The target is an aminoglycoside phosphotransferase domain-containing protein from Nocardia.

Target sequence: MLRSYAGLQHTLCAHAESLRDTGTPHLPPARLIEVYRHFADRAPGLESAIESAAAELARYGRLSVEHNDLYPGHVFRTTAAVFDWGDALITHPFLSVRTFRDPQRSAYFDAWRELTTVTDREIELAERLAPLTTLHSWLTIDTAPGRPGERFAPFVTEMLDLLRANFA

Starting minibinder: MKKELIKDLIEDLKDLMLKGFDDKSQEKVFDSFEKIAKASKNKDEVVKFFIEAVKKFLSLKDPKEKKKLLQNLKFNFLFAVYQN

Structure prediction before any mutation:
Amino acid sequence: MLRSYAGLQHTLCAHAESLRDTGTPHLPPARLIEVYRHFADRAPGLESAIESAAAELARYGRLSVEHNDLYPGHVFRTTAAVFDWGDALITHPFLSVRTFRDPQRSAYFDAWRELTTVTDREIELAERLAPLTTLHSWLTIDTAPGRPGERFAPFVTEMLDLLRANFA
Amino acid sequence: MKKELIKDLIEDLKDLMLKGFDDKSQEKVFDSFEKIAKASKNKDEVVKFFIEAVKKFLSLKDPKEKKKLLQNLKFNFLFAVYQN
């Protein structure tokens, strides 16, 4: 499953700008600092580090589809196809890695390395920044009756905790 | 053929967005989806997905709802192309 996802992402690198014209949102790495700023009062003190890491990741120039809500399981049981792309963005393709665990994580990056050069530094930067794409999704959700943040407050808190740990 | 199917679908989707979901542009996108489904190694499952996707898309009246559904459909069909 994750090997096929890596292959799709690599194939779609050549189409990143065209996919913008089909209506897919773009959140290139240089704009991840904008996401952090919405939450900065709840996780203060990380602006310089995040901006620096995001700028460095941006210099790799790698853009493709990022699913931004990837789970095991699934529309096409025999194909292991990823079904719900509702949160998908054109951004750095490795930002989904937050939820990947071995052996699937290793298989994912092995598949990428079969196709192109990928350094450990690029992966590290993407892992550190990954909570920001998930937080971006929550900024756009018009949630259930009552206060929108209450339904997702534990999840937002979890992502901010992870972001603090990643930049500790 | 993977490259041509991907290119054709992306061009049809760009045209659909530009023309505001007119009937002709929708038909071109559905034709591209159908070609992808029929070329799939898991043809029966992807054809069933295609039929349900078209049915759901046509049941929506609001362009905003159509855009949300289309976001999901485009990448599922692009993924299906890649897996062939």

Every structure and every effect on binding described here is computed, not measured.

## Design 1

The binder swaps N to F at position 72 and Q to L at position 83. The old residues hydrogen-bond to the target's backbone, at W85 and T79 respectively.

This form is predicted to grip the target far less tightly, and no reliable pose emerges. Neither new side chain can hydrogen-bond, which may explain the loss. The starting binder remains the parent, meaning the best design so far.

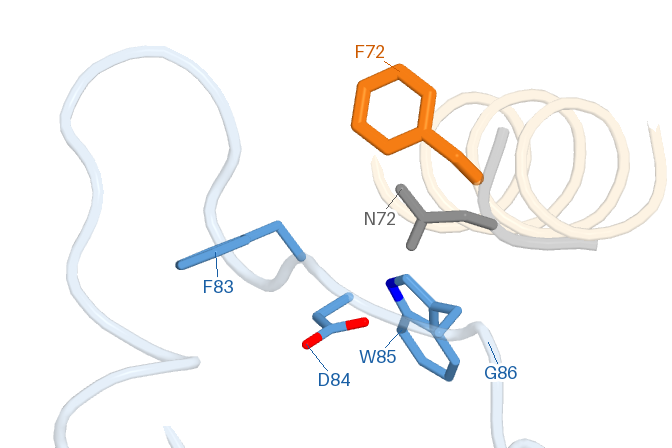
N to F at position 72 beside target F83, D84, W85 and G86, with the old side chain gray, the new one orange and target residues blue. Throughout, dashed lines are the polar contacts of just the one model drawn; the text counts only contacts that most of the models share.

## Design 2

The swaps are L to K at position 13, which packs on target T22, and N to G at loop position 42, which rests on target T79.

They leave the predicted hold much looser than the parent's, with no dependable pose. Lysine puts charge at a packing contact and glycine removes a side chain, so either could be responsible.

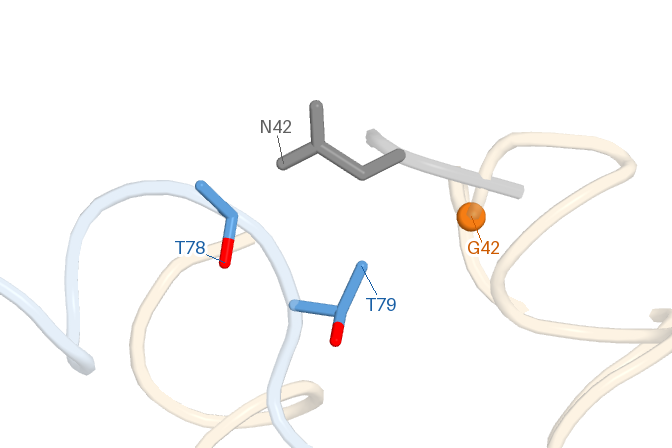
N to G at position 42, near target T78 and T79.

## Design 3

Here the swaps are M to A at position 17 and L to W at position 78. M17 packs on target T22, while L78 only grazes target L8, L12 and L19.

Carrying both, the binder forms a far weaker predicted interaction and cannot be placed with confidence. Alanine may be too short to reach, or tryptophan too bulky to fit.

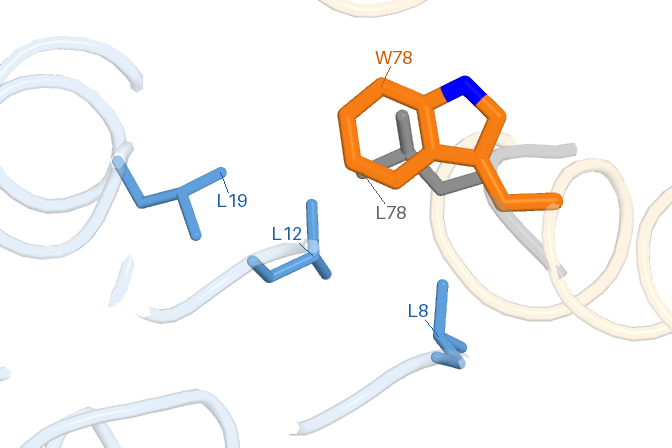
L to W at position 78, with target L8, L12 and L19.

## Design 4

This design swaps F to Y at position 75 and Y to E at position 82. F75 sits among target L12, L19, T24, V65, W85 and A88, and Y82 lies against target S4, G7 and L8.

Predicted affinity rises, and this becomes the parent. Y75 keeps most of the hydrophobic packing and adds a hydrogen bond to target T24, while E82 touches the same residues as before. A hydroxyl plausibly suits the polar edge of this greasy pocket, though the two swaps' effects cannot be separated.

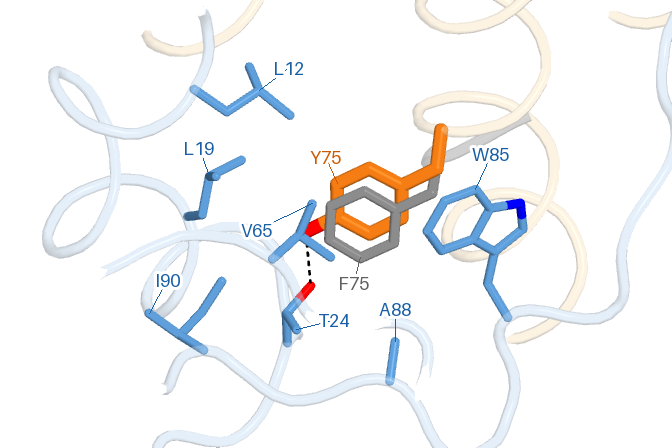
F to Y at position 75, among target L12, L19, T24, V65 and W85.

## Design 5

The swaps are I to M at position 10, which packs on target H15, S18 and L19, and E to R at position 11, which just brushes target S18.

On this prediction, they would make binding weaker. M10 keeps the same partners, and R11 finds no lasting contact. Binder K14 gains a salt bridge to target D21 but stops packing on S18, and binder K74 loses its hydrogen bond to target T24. Those losses may outweigh the gain.

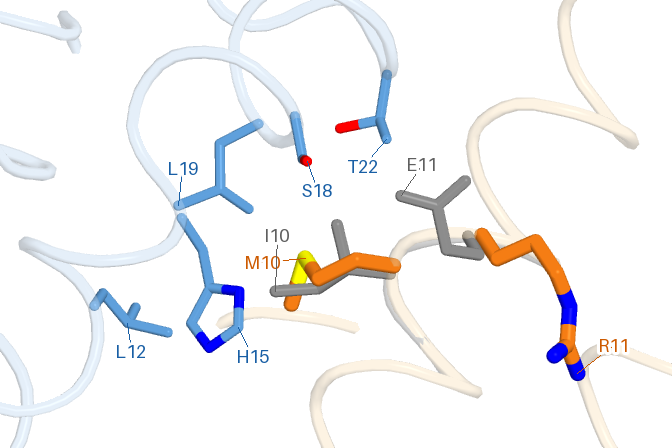
I to M at position 10 and E to R at position 11, near target H15, S18 and L19.

## Design 6

Next come I to V at position 10 and Y to W at position 75. I10 lies on target H15, S18 and L19, and Y75 occupies the hydrophobic pocket, bonded to target T24.

This form is expected to grip far less tightly, and its pose is uncertain. Tryptophan lacks the hydroxyl and may overfill the pocket, while valine may fall short of its partners.

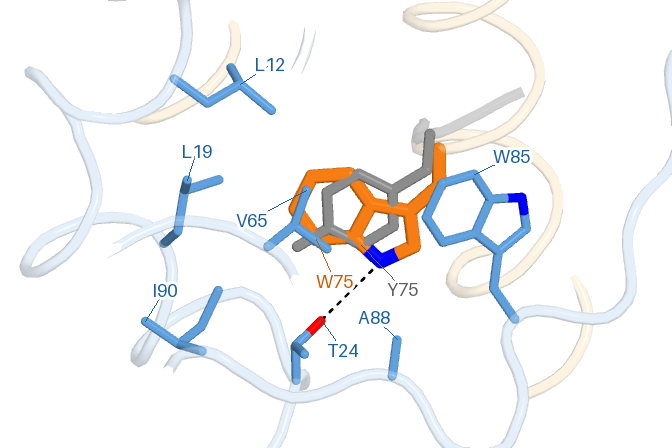
Y to W at position 75, among target L12, L19, T24, V65 and W85.

## Design 7

The swaps are M to T at position 17, E to Y at 45, N to Y at 72 and N to W at 76. On the target, M17 touches T22, E45 grazes T79 and N72 bonds to the W85 backbone. Binder N76 packs on target V82 and hydrogen-bonds to W85 and the F83 backbone.

These leave the modelled hold much looser, without a trustworthy pose. Large rings probably cannot reproduce the asparagines' close hydrogen bonds, although the other swaps may contribute.

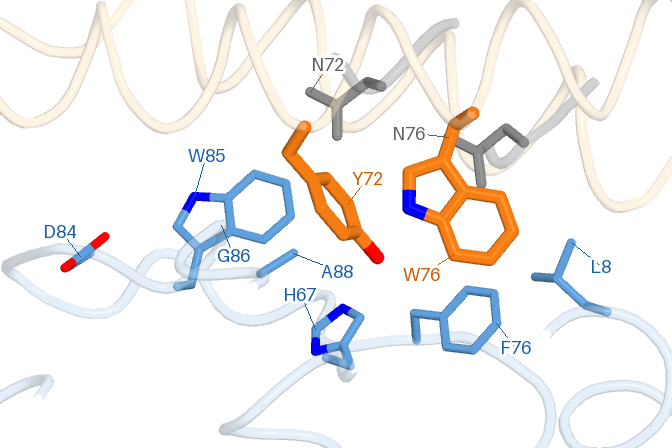
N to W at position 76 and N to Y at position 72, near target D84, W85 and G86.

## Design 8

This design swaps Q to E at position 71, K to M at 74, E to S at 82 and Q to L at 83. Q71 hydrogen-bonds to target T24 and W85, and K74 to target T22 and T24. E82 packs on target S4, G7 and L8, which Q83 borders with light touches on S4 and A81.

Carrying these, the binder forms a far weaker predicted interaction. E71 bonds to the target's G23 backbone instead, and M74 merely packs on target L19. S82 trades its packing for a backbone hydrogen bond to target S4, which L83 only skims. Losing the polar network around T22 and T24 is a likely cause.

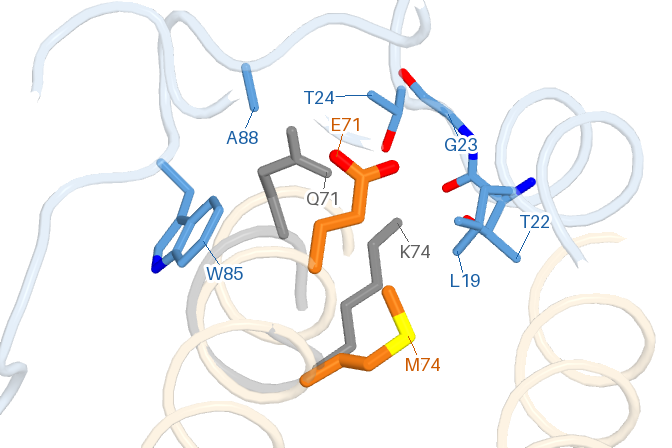
Q to E at position 71 and K to M at position 74, near target L19, T22, G23 and T24.

## Design 9

The swaps are K to S at position 14, which lies on target S18 and D21, and Y to V at position 75, in the pocket beside target W85.

Predicted affinity falls sharply, and no convincing pose is found. Both replacements are much shorter, and valine would probably leave the pocket partly empty.

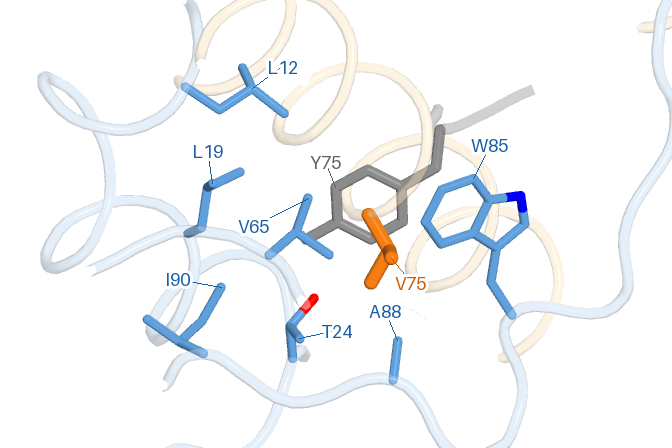
Y to V at position 75, overlaid among target L12, L19, T24, V65 and W85.

## Design 10

Here the binder swaps L to I at position 78 and F to L at position 79. L78 grazes target L8 and L12, while F79 spreads across target M1, S4, Y5, L8, A81 and F83.

On this prediction, binding would be weaker. I78 packs more fully on both leucines, but L79 loses target M1, Y5 and A81 while picking up target F76. This broad patch seems better covered by an aromatic ring.

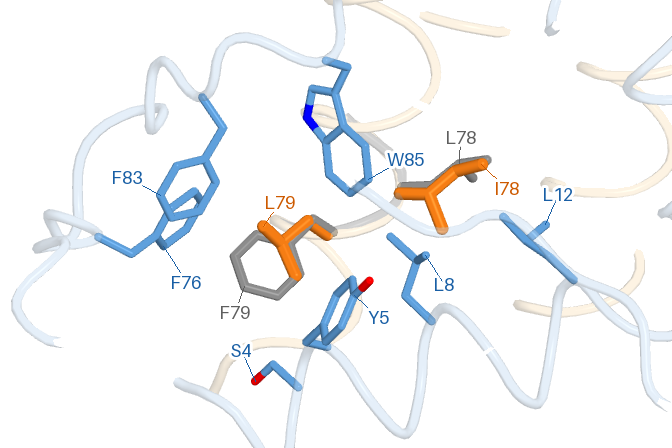
F to L at position 79 and L to I at position 78, with target S4, Y5, L8, L12 and F83.

## Design 11

The swaps are K to Q at position 14, M to H at 17, N to W at 76 and Q to L at 83. K14 and M17 rest on the target's S18, D21 and T22 stretch, N76 bonds to target F83 and W85, and Q83 makes only glancing contact.

This form is predicted to grip far less tightly and has no reliable pose. Tryptophan at 76 is again a suspect, but it is never tested alone.

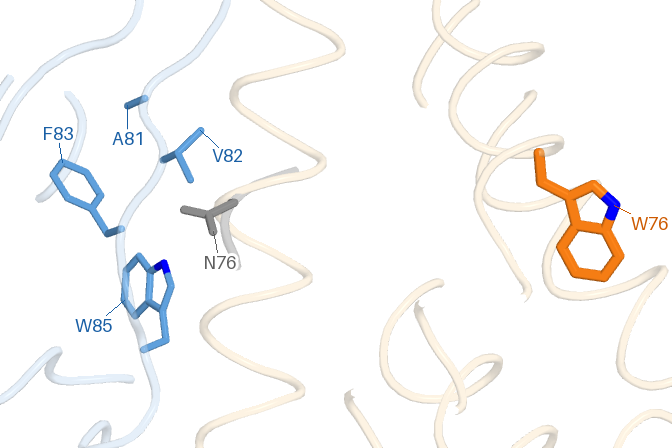
N to W at position 76, overlaid beside target A81, V82, F83 and W85.

## Design 12

This design swaps K to Y at position 14, which packs on target S18 and D21, and M to F at position 17, which packs on target T22.

The pair leaves the predicted hold much looser. The binder shifts, with Y14 only brushing target T11 and L12, and F17 brushing L19. Binder I10 also comes away from target H15 and S18. The rings may be too bulky for the original arrangement.

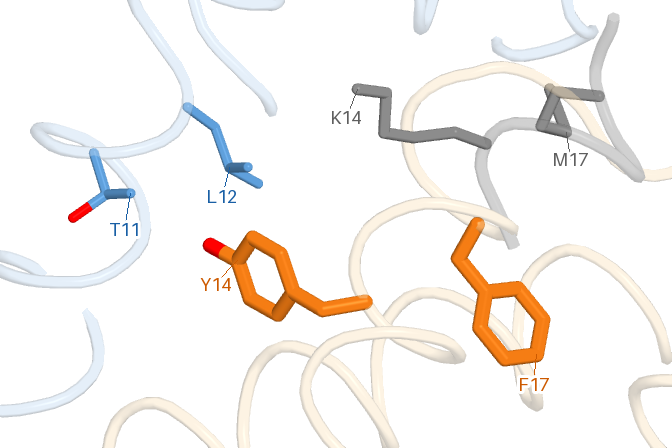
K to Y at position 14 and M to F at position 17, overlaid near target T11 and L12.

## Design 13

The swaps are K to R at position 7, I to M at 10, M to L at 17 and L to M at 78. On the target, K7 touches H15, I10 covers H15, S18 and L19, M17 meets T22, and L78 skims L8 and L12.

Carrying these, the binder forms a far weaker computed interaction. M78 packs on target L12, but R7 and M10 make no steady contact and L17 hardly reaches T22. Binder L13 and K14 lose their packing too, suggesting that even conservative swaps can together dislodge the first helix.

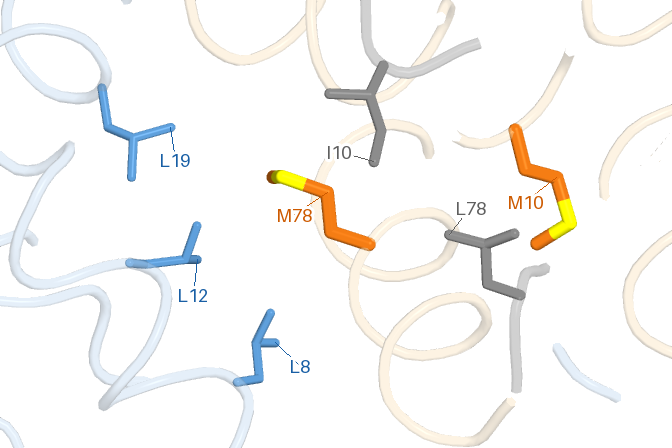
I to M at position 10 and L to M at position 78, overlaid with target L8, L12 and L19.

## Design 14

The binder swaps L to I at position 13, V to R at 46, F to Y at 49 and E to M at 82. L13 packs on target T22 and E82 on target S4, G7 and L8, while V46 and F49 have no steady target contact.

Predicted affinity rises, and this becomes the parent. On the target, I13 keeps T22, R46 brushes A81 and V82, Y49 packs on V82, and M82 covers G7, L8 and T11. Methionine plausibly suits that largely nonpolar surface, and Y49 extends the interface, but no single swap can take the credit.

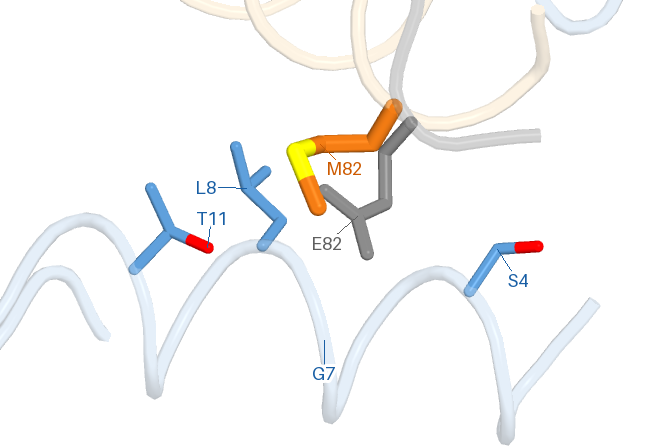
E to M at position 82, with target S4, G7, L8 and T11.

## Design 15

The swaps are I to Y at position 13 and K to F at position 14. I13 packs on target T22, while K14 now hydrogen-bonds to target S18 and lies against D21.

On this prediction, binding would be far weaker, and the pose is unresolved. Phenylalanine cannot make lysine's hydrogen bond, and the rings may crowd the target helix.

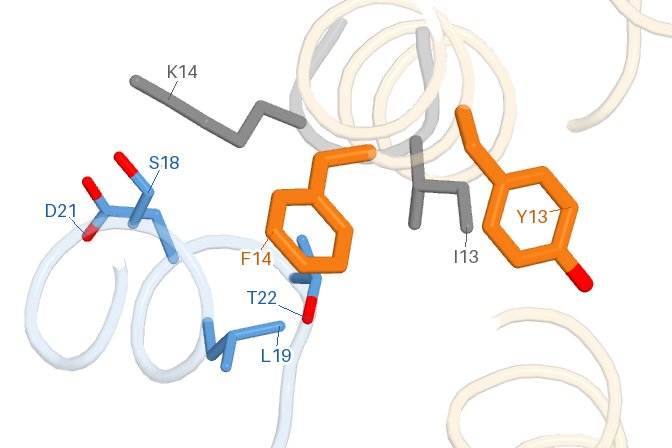
K to F at position 14 and I to Y at position 13, overlaid near target S18, L19, D21 and T22.

## What the predictions favor

Design 14 is the best overall, with a confidently modelled interface and far stronger predicted binding than the start. It carries I13, R46, Y49, Y75 and M82.

Final sequence: MKKELIKDLIEDIKDLMLKGFDDKSQEKVFDSFEKIAKASKNKDERVKYFIEAVKKFLSLKDPKEKKKLLQNLKYNFLFAVMQN

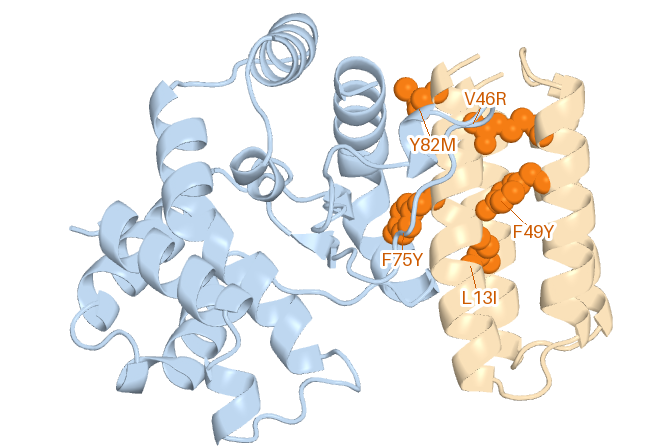
The final complex, with the target pale blue, the binder pale orange and side chains that differ from the start as orange spheres.

Because swaps always come in groups, preferences at single positions are inferences. The binder's fourth helix carries most of the interface. The predictions favor tyrosine at 75, packed among target L12, L19, V65 and W85 and bonded to T24, with phenylalanine at 79 and methionine at 82 flanking target L8. Around them, binder Q71, N72, K74 and N76 supply hydrogen bonds to target T22, T24 and the F83 to A88 loop. Binder Y49 adds packing on target V82.

On the first helix, the predictions favor I10, isoleucine or leucine at 13, K14 and M17, lying along the target from H15 to T22. They argue against aromatic rings at 13, 14, 17, 72 and 76, against tryptophan or valine at 75, against shrinking 79, and against giving up the hydrogen-bond donors at 71 and 74.